# Fitting a minibinder to an arginine-rich phosphatase surface

A surface rich in arginine and lysine poses a chemical problem: a partner must accommodate long, charged side chains while covering the nonpolar patches between them. The target here, a low molecular weight phosphatase family protein from a Candidatus Aenigmatarchaeota archaeon, presented such a site to a 92-residue helical minibinder. Every structure and effect on binding below came from computation, not experiment.

Target sequence: MKKKTILFVCRGNRFRSRIAEEIFNKNAPKDFVARSAGIQYQRYNDRATPIVLRELDIKMNMRKPQKVTKQMLDKASRIIVFPGVSISKNADFWSVKDCHAGDISCIRKGRKQIEKHVKKLLTEIKP

Starting binder: MSELKRKKLEDLLYYLEMAYQFYDPEEGPYGEEFKEELKKLVEEDILPAIEEIIEKIEGVNKEELEEIYELAKDPENIEKALEKFRKLYKRA

Modelled complex:
Amino acid sequence: MKKKTILFVCRGNRFRSRIAEEIFNKNAPKDFVARSAGIQYQRYNDRATPIVLRELDIKMNMRKPQKVTKQMLDKASRIIVFPGVSISKNADFWSVKDCHAGDISCIRKGRKQIEKHVKKLLTEIKP
Amino acid sequence: MSELKRKKLEDLLYYLEMAYQFYDPEEGPYGEEFKEELKKLVEEDILPAIEEIIEKIEGVNKEELEEIYELAKDPENIEKALEKFRKLYKRA
């Protein structure tokens, strides 16, 4: 049975959607997997992103940010977007604001908000 | 090149590229939290990966890897370490 994909989309895939992907996948049921993307191209993850994930004992997969594609949107079972994102498909919205690059205090706060959202999502998809 | 050799060289390239993201070419390594994370990446991933390649992988210039090792210890030399390793990687 193929896994159902949860797709997180933020502006650049440097911070918010990437953190959501990592936290979800650490705790995901076997039939779910998260992916993440941004609506604009970015070269690097935010340098604070791996730091705030390490605080949760998550060693981040250091892949580059990726831009969202129509194929990703079409394949996703559920799409979640953050402020600043508009896409042509129905999506849930998580009100976690963006941060300036490297603003670790802001990014840590956003991570804590994302933890709460992911926890709720995980309880919604459990059998 | 063997699959093991390629895999180990690719892992090291990946770690050096990640380490470079903590280094601003204009301002150098960012504040204390970022220096600390860069140090962990060096100590936990980069240096052990180089040591493993020197010890277990044949057909790689040992002296060049030792030079890259010494460069990688110093955050200000991460760019030089990466550049030097990219040249070695292309020849492998």
């Amino acid at each position: 049975m193929k896994k159902k994909t949860i797709l997180f989309v933020c502006r650049g895939n440097r911070f918010r959607s990437r953190i959501a992907e990592e936290i979800f996948n650490k705790n995901a049921p076997k039939d779910f997997v998260a992916r993440s993307a941004g609506i604009q191209y970015q070269r690097y993850n935010d340098r604070a992103t791996p730091i705030v994930l390490r605080e949760l004992d998550i060693k981040m997969n250091m892949r580059k940010p990726q831009k969202v594609t129509k194929q990703m949107l079409d394949k996703a079972s559920r799409i979640i977007v953050f402020p600043g994102v508009s896409i042509s498909k129905n999506a849930d919205f998580w009100s976690v604001k963006d941060c300036h690059a490297g603003d670790i205090s802001c990014i840590r706060k956003g991570r804590k908000q994302i933890e709460k959202h992911v926890k709720k999502l995980l309880t919604e998809i459990k059998p | 090149m063997s699959e093991l050799k390629r895999k180990k060289l690719e892992d090291l390239l990946y770690y050096l590229e990640m380490a470079y993201q903590f280094y601003d070419p204009e301002e150098g390594p960012y504040g204390e939290e970022f220096k600390e994370e860069l140090k962990k990446l060096v100590e936990e991933d980069i240096l052990p990966a180089i040591e493993e390649i020197i010890e277990k992988i044949e057909g790689v210039n040992k002296e060049e890897l030792e030079e890259i090792y010494e460069l990688a210890k110093d955050p200000e030399n991460i760019e030089k370490a990466l550049e030097k390793f990219r040249k070695l990687y292309k020849r492998a």

The binder's first helix lay against target loop residues Tyr44, Arg47 and Met62, while its second reached target residues including Ile51, Arg54, Lys59 and Arg108. Each round made substitutions in the current lead, the best binder design up to that point.

## The aromatic face and the target loops

Round 1 installed Tyr14 to Trp, Phe22 to Tyr and Tyr30 to Arg, giving a binder predicted to be inferior. Tyr14 had rested against target Met62, and the other two rings against target Arg47. The variant could not be placed reliably. An arginine beside target Arg47 may have been repelled, but no substitution was tested alone.

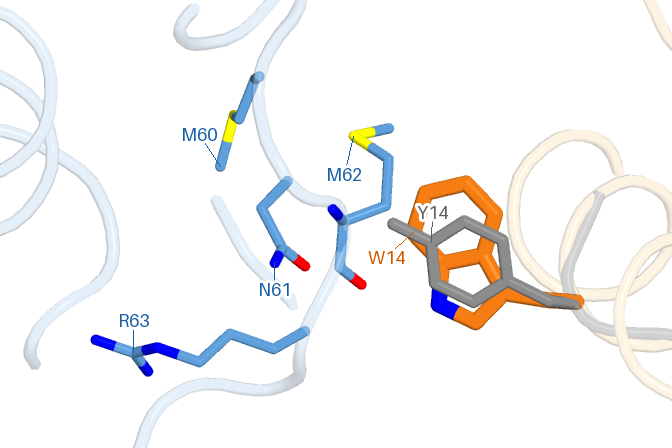
Tyr14 to Trp, overlaid on the earlier pose near target Met62 and Arg63, with the old side chain gray, the new one orange and target residues blue. These views use one predicted model apiece and draw its polar contacts as dashes; the text counts only contacts that most of the models share.

In round 2, the Phe22 to Trp and Glu37 to Gln variant was computed to bind more weakly than the current lead. Its position was uncertain, but glutamine lacks the charge behind Glu37's salt bridge to target Arg54, and tryptophan might have crowded target Arg47.

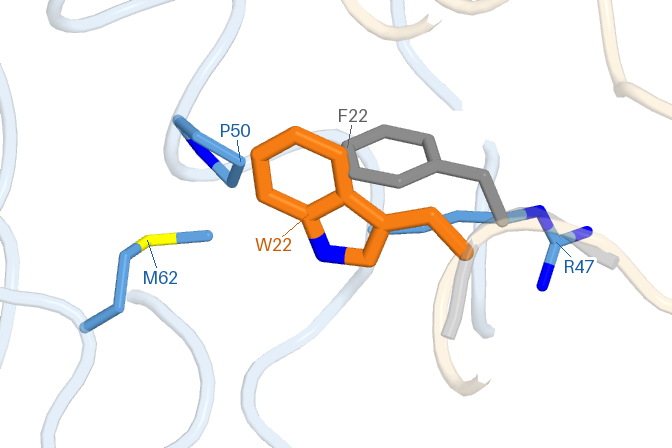
Phe22 to Trp, overlaid on the earlier pose near target Arg47, Pro50 and Met62.

After Tyr15 to Lys in round 3, predicted binding improved. The tyrosine, on the first helix, had made no consistent contact, whereas lysine lay against target Met62, presumably through its hydrocarbon stem. Binder Leu41 also gained contact with that methionine, and binder Tyr14 with target Tyr44, suggesting a closer overall fit. This variant became the current lead.

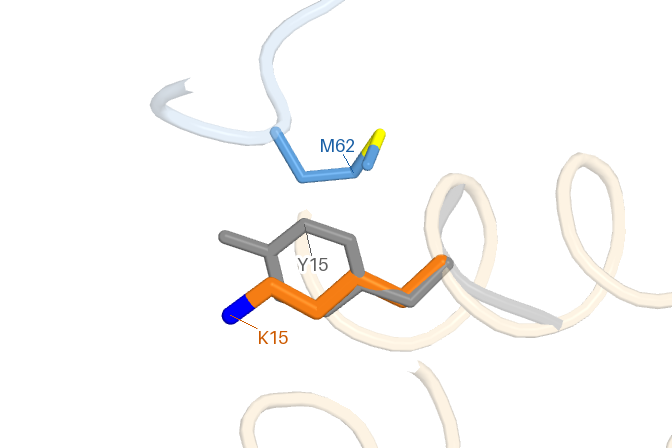
Tyr15 to Lys beside target Met62, with the old binder overlaid on the new pose.

## The second helix and its neighbors

In round 4, Phe34 to Glu and Asn61 to Ser rendered the binder far less potent in the model. Phe34 had nestled against target Arg47, Ala48 and Ile51, while the binder's Asn61 sat in a loop with no regular partner. No dependable pose emerged, and losing the ring seemed the likelier cause.

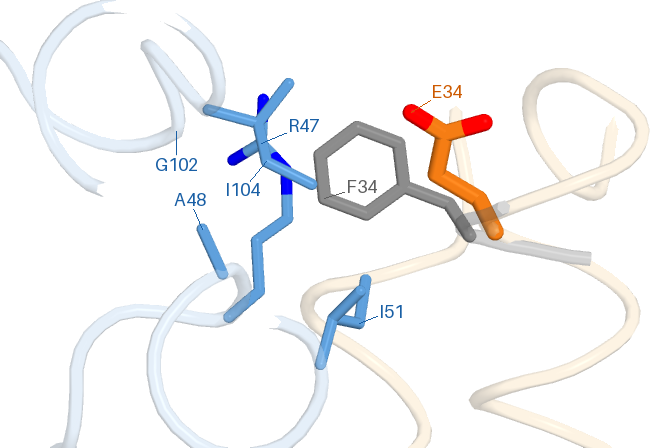
Phe34 to Glu, overlaid on the earlier pose near target Arg47, Ala48 and Ile51.

Predicted binding by the round 5 variant, with Lys15 to Arg, Lys40 to Glu and Glu44 to Asp, trailed the current lead's by a wide margin. Lys15 had touched target Met62, Lys40 had lain against the like-charged target Arg54, and Glu44 had formed a salt bridge with that arginine. Aspartate may have been too short to reach it, though the complex was too uncertain to tell.

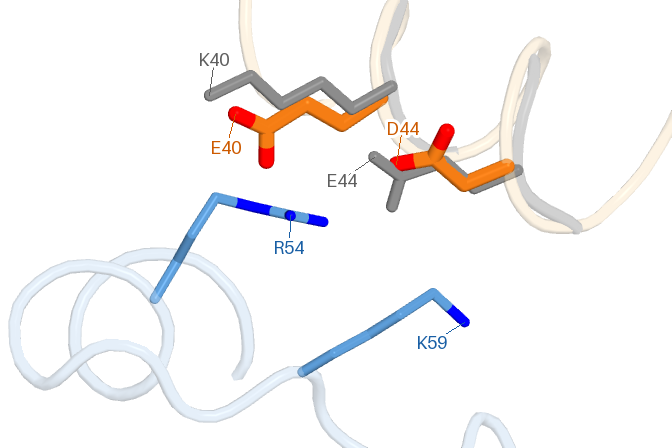
Glu44 to Asp and Lys40 to Glu, overlaid on the earlier pose near target Arg54 and Lys59.

With Glu37 to Gln and Leu41 to Val installed in round 6, the binder was expected to be inferior. Glu37 had touched target Pro50 and Ile51 and formed a salt bridge with target Arg54, but glutamine kept only the Ile51 contact. The shorter valine lost Leu41's contact with target Met62. Both charge and reach plausibly mattered.

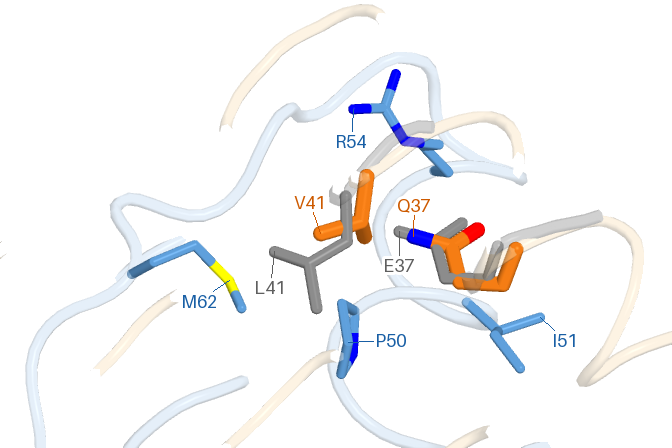
Glu37 to Gln and Leu41 to Val near target Pro50, Ile51, Arg54 and Met62.

The Glu33 to Lys variant of round 7 was modelled as a much weaker binder. Glu33 had paired with target Arg108 while sitting near the acidic target Glu55. Reversing its charge left no credible pose, suggesting that repulsion from the arginine outweighed any attraction to the glutamate.

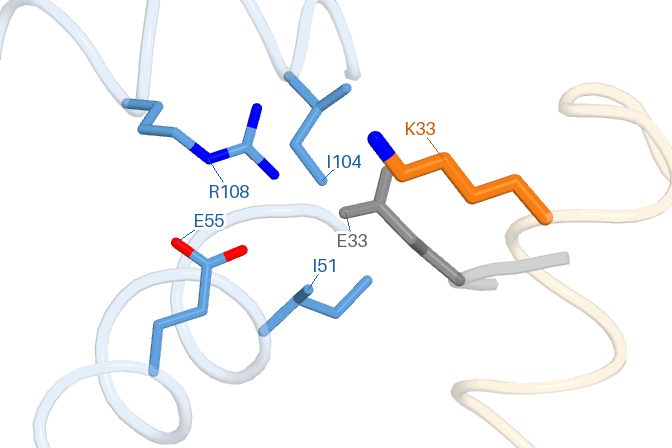
Glu33 to Lys near target Glu55, Ile104 and Arg108.

After Phe34 to Val and Glu37 to His in round 8, computed binding deteriorated sharply. The new contacts could not be established, but valine offers less surface to target Ala48 and Ile51, and a mostly neutral histidine would be a poor partner for target Arg54.

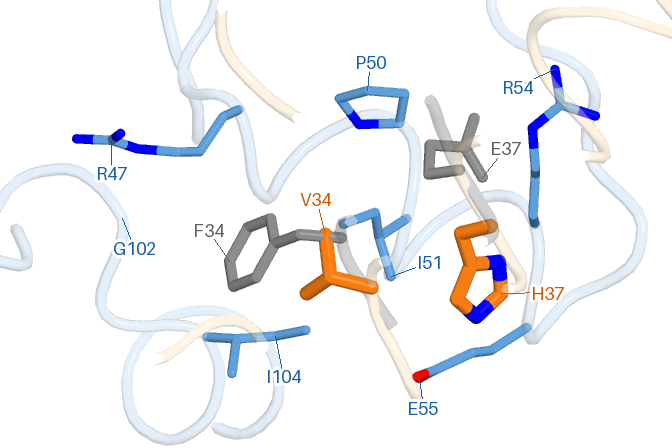
Glu37 to His and Phe34 to Val near target Arg47, Ile51 and Arg54.

In round 9, Met18 to Leu and Glu33 to Asp were predicted to make the binder much less potent. Met18, on the first helix, had fitted among target Tyr44, Asn45 and Met62. The variant found no clear placement. Branched leucine may have suited that space poorly, or aspartate may have fallen short of target Arg108.

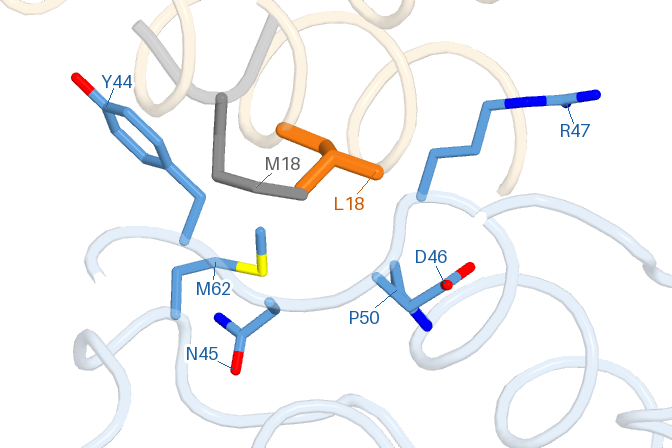
Met18 to Leu near target Tyr44, Asn45 and Met62.

Modelled binding by the Phe34 to Glu variant of round 10 fell far behind the current lead's. Its pose was again unreliable, so this substitution sufficed for the kind of loss seen in round 4. Even with target Arg47 nearby, a carboxylate was probably costly to bury against target Ala48 and Ile51.

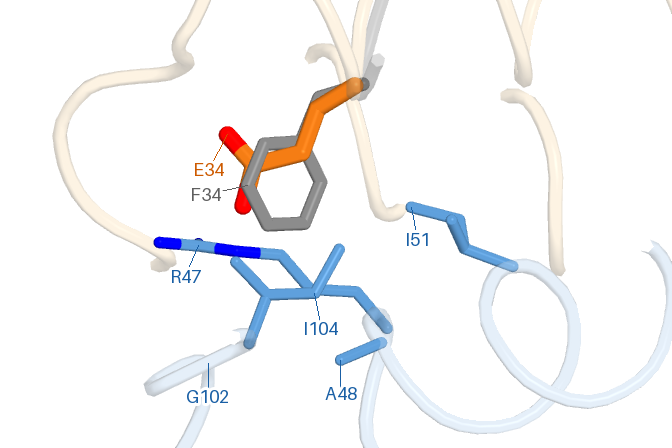
Phe34 to Glu near target Arg47, Ala48 and Ile51.

## Binder Tyr14 and the surrounding helical face

With Tyr14 to Asp and Gln21 to Asp in round 11, the binder was predicted to be greatly inferior. Tyr14 had touched target Tyr44, Met62, Arg63 and Lys64 and hydrogen-bonded to target Asn45, including its backbone. Gln21 had leaned on target Tyr44. Short aspartates probably could not cover this surface, and no trustworthy arrangement appeared.

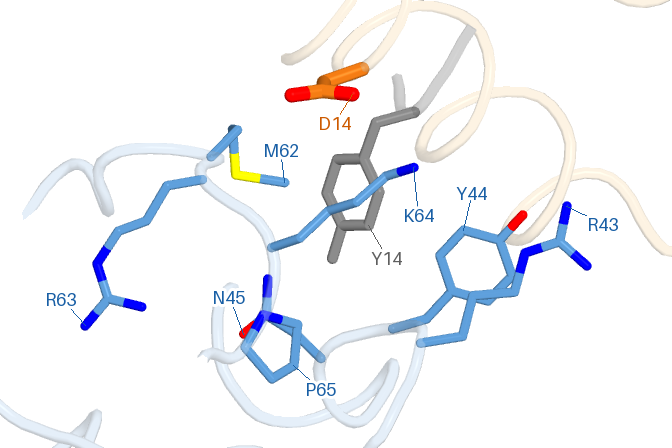
Tyr14 to Asp near target Tyr44, Asn45 and Met62.

In round 12, the Tyr14 to Asp and Lys40 to Glu variant was computed to be a far weaker binder. Its pose was unresolved. Glutamate could in principle attract target Arg54, but any such benefit apparently failed to offset the missing tyrosine.

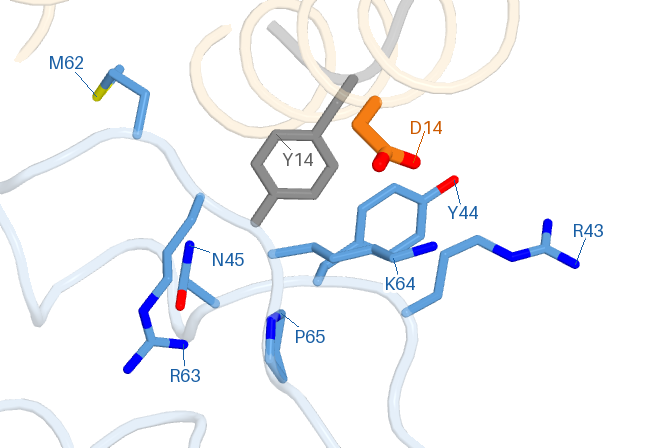
Tyr14 to Asp near target Met62, Arg63 and Lys64.

After Tyr14 to Val and Phe34 to Asp in round 13, expected binding dropped steeply. Each of the two helices lost a well-packed ring, and valine could not supply tyrosine's side-chain hydrogen bonding at target Asn45. Either loss might explain why no convincing complex formed.

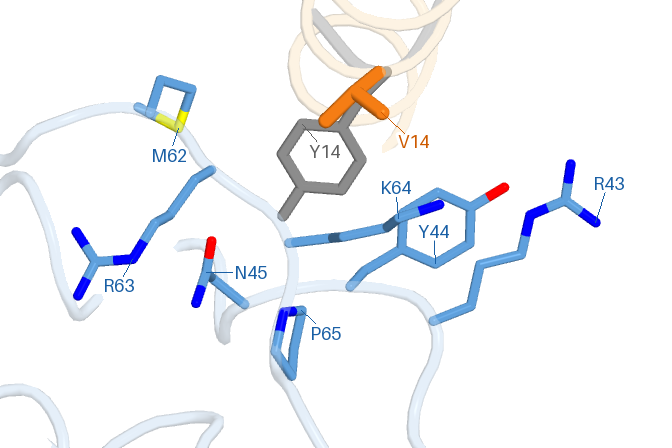
Tyr14 to Val, overlaid on the earlier pose near target Tyr44, Asn45 and Met62.

Glu51 to Lys, in round 14, left the binder far less potent by prediction. This second-helix glutamate had no persistent target contact, yet the variant could not be positioned with confidence. The contacts did not explain the result, although added positive charge near a basic surface was one possibility.

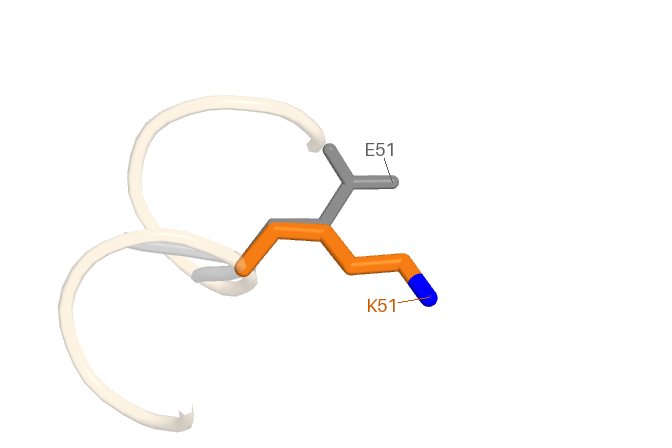
Glu51 to Lys, overlaid on the earlier pose, with no target residue near enough to draw.

In round 15, predicted binding by the Lys40 to Asp and Glu44 to Trp variant lagged far behind the current lead's. Glu44 had paired with target Arg54 and rested against target Lys59. The new geometry was uncertain, but a bulky neutral ring could not preserve that salt bridge, and aspartate at position 40 apparently did not compensate.

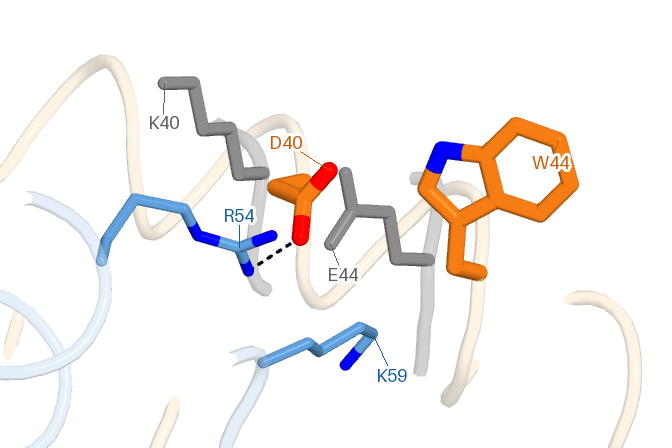
Lys40 to Asp and Glu44 to Trp near target Arg54 and Lys59.

With Tyr14 to Ile, Glu17 to Lys and Glu33 to Arg installed in round 16, the modelled binder was markedly inferior. Glu17 and Glu33 had formed salt bridges with target Arg43 and Arg108, respectively. Both attractions may have turned to repulsion while Tyr14's ring was also lost, and no reliable pose remained.

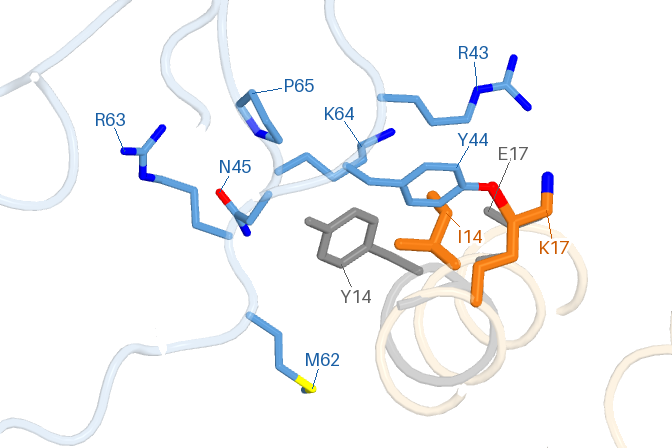
Tyr14 to Ile and Glu17 to Lys near target Arg43, Tyr44 and Asn45.

The Phe22 to Leu and Phe34 to Met variant of round 17 was a much weaker predicted binder. Both rings had lain against target Arg47. The replacements stayed nonpolar yet gave no settled placement, suggesting that aromatic shape mattered at one or both positions.

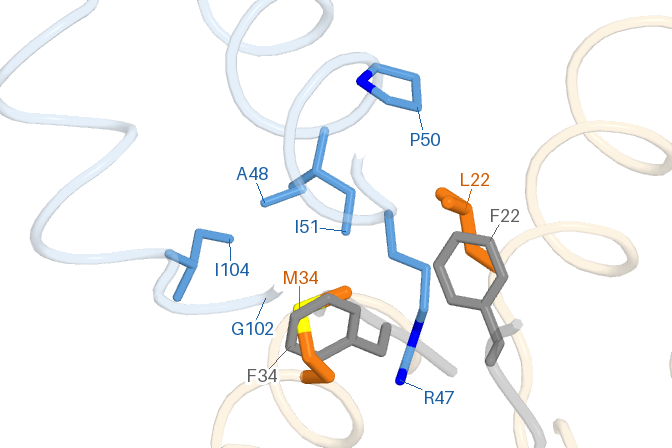
Phe34 to Met and Phe22 to Leu near target Arg47, Ala48 and Ile51.

## Around target Arg54 and Lys59

After Asp24 to Asn, Lys40 to Tyr and Glu79 to Asp in round 18, predicted binding improved greatly. Tyrosine kept the contact with target Arg54 without lysine's like charge, and aromatic rings can pair favorably with arginine. That was a plausible but unisolated cause, since binder positions 24, in a loop, and 79, on the fourth helix, had no lasting contact before or after.

Elsewhere, binder Gln21 reached target Arg47, and binder Phe34 reached target Gly102 and Ile104. Binder Glu33 lost its proximity to target Glu55 and its salt bridge to target Arg108, and binder Asp45 lost its bridge to target Lys59. All three substitutions entered the current lead.

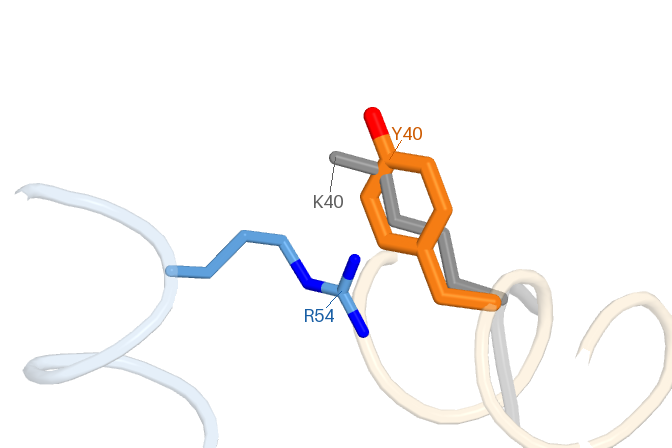
Lys40 to Tyr beside target Arg54.

In round 19, Tyr23 to Arg and Asp45 to Ser rendered the binder more potent in the model. Asp45 had only grazed target Met62, and neither new residue made a stable contact, so the benefit was probably indirect. Binder Glu27 gained a salt bridge to target Arg14 and contact with target Arg47, and binder Phe22 gained a backbone hydrogen bond to that same Arg47. Binder Gln21 and Phe34 drew away from target Arg47 and Ile104, respectively. Both substitutions were kept.

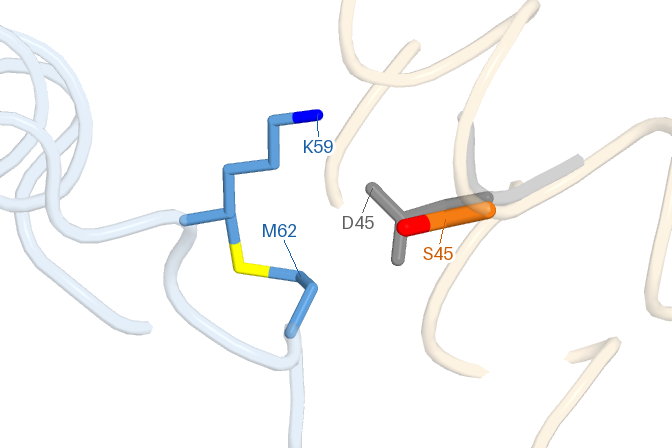
Asp45 to Ser near target Lys59 and Met62.

## The interface as a whole

The best design combined Tyr15 to Lys, Tyr23 to Arg, Asp24 to Asn, Lys40 to Tyr, Asp45 to Ser and Glu79 to Asp. It was predicted to bind far better than the starting binder, with a confidently modelled interface.

Final binder: MSELKRKKLEDLLYKLEMAYQFRNPEEGPYGEEFKEELKYLVEESILPAIEEIIEKIEGVNKEELEEIYELAKDPENIDKALEKFRKLYKRA

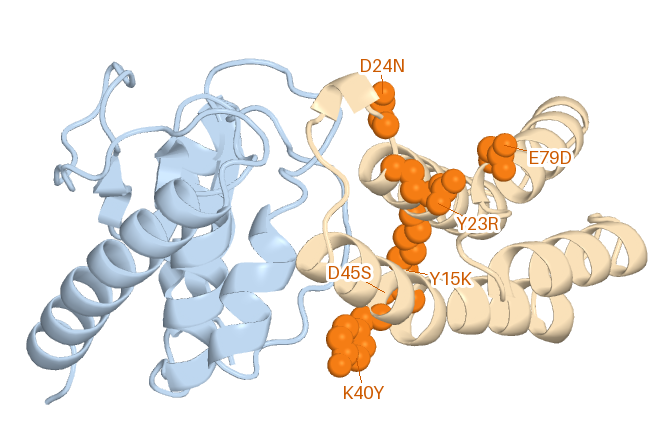
The final complex, with the target pale blue, the binder pale orange and side chains that differ from the start as orange spheres.

The predictions favored an aromatic core on the binder: Tyr14 packing and hydrogen-bonding around target Asn45 and Met62, Phe22 against target Arg47, and Phe34 over target Ala48 and Ile51. Nonpolar Met18 and Leu41 filled in around target Met62. Glutamates bordered this core, with Glu37 and Glu44 reaching target Arg54, Glu44 also target Lys59, Glu27 target Arg14, and Glu33 target Arg108, although that last bridge lapsed in one improved design. At position 40, the favored designs set a neutral ring against target Arg54.

The predictions disfavored an acid at binder position 34 and lysine at 33 or 51, each tested alone. They also disfavored every combination that replaced Tyr14, Phe22, Glu37 or Glu44. Simply adding acids was not rewarded on this basic surface, where charge appeared most useful when it reached a partner and left the aromatic packing intact.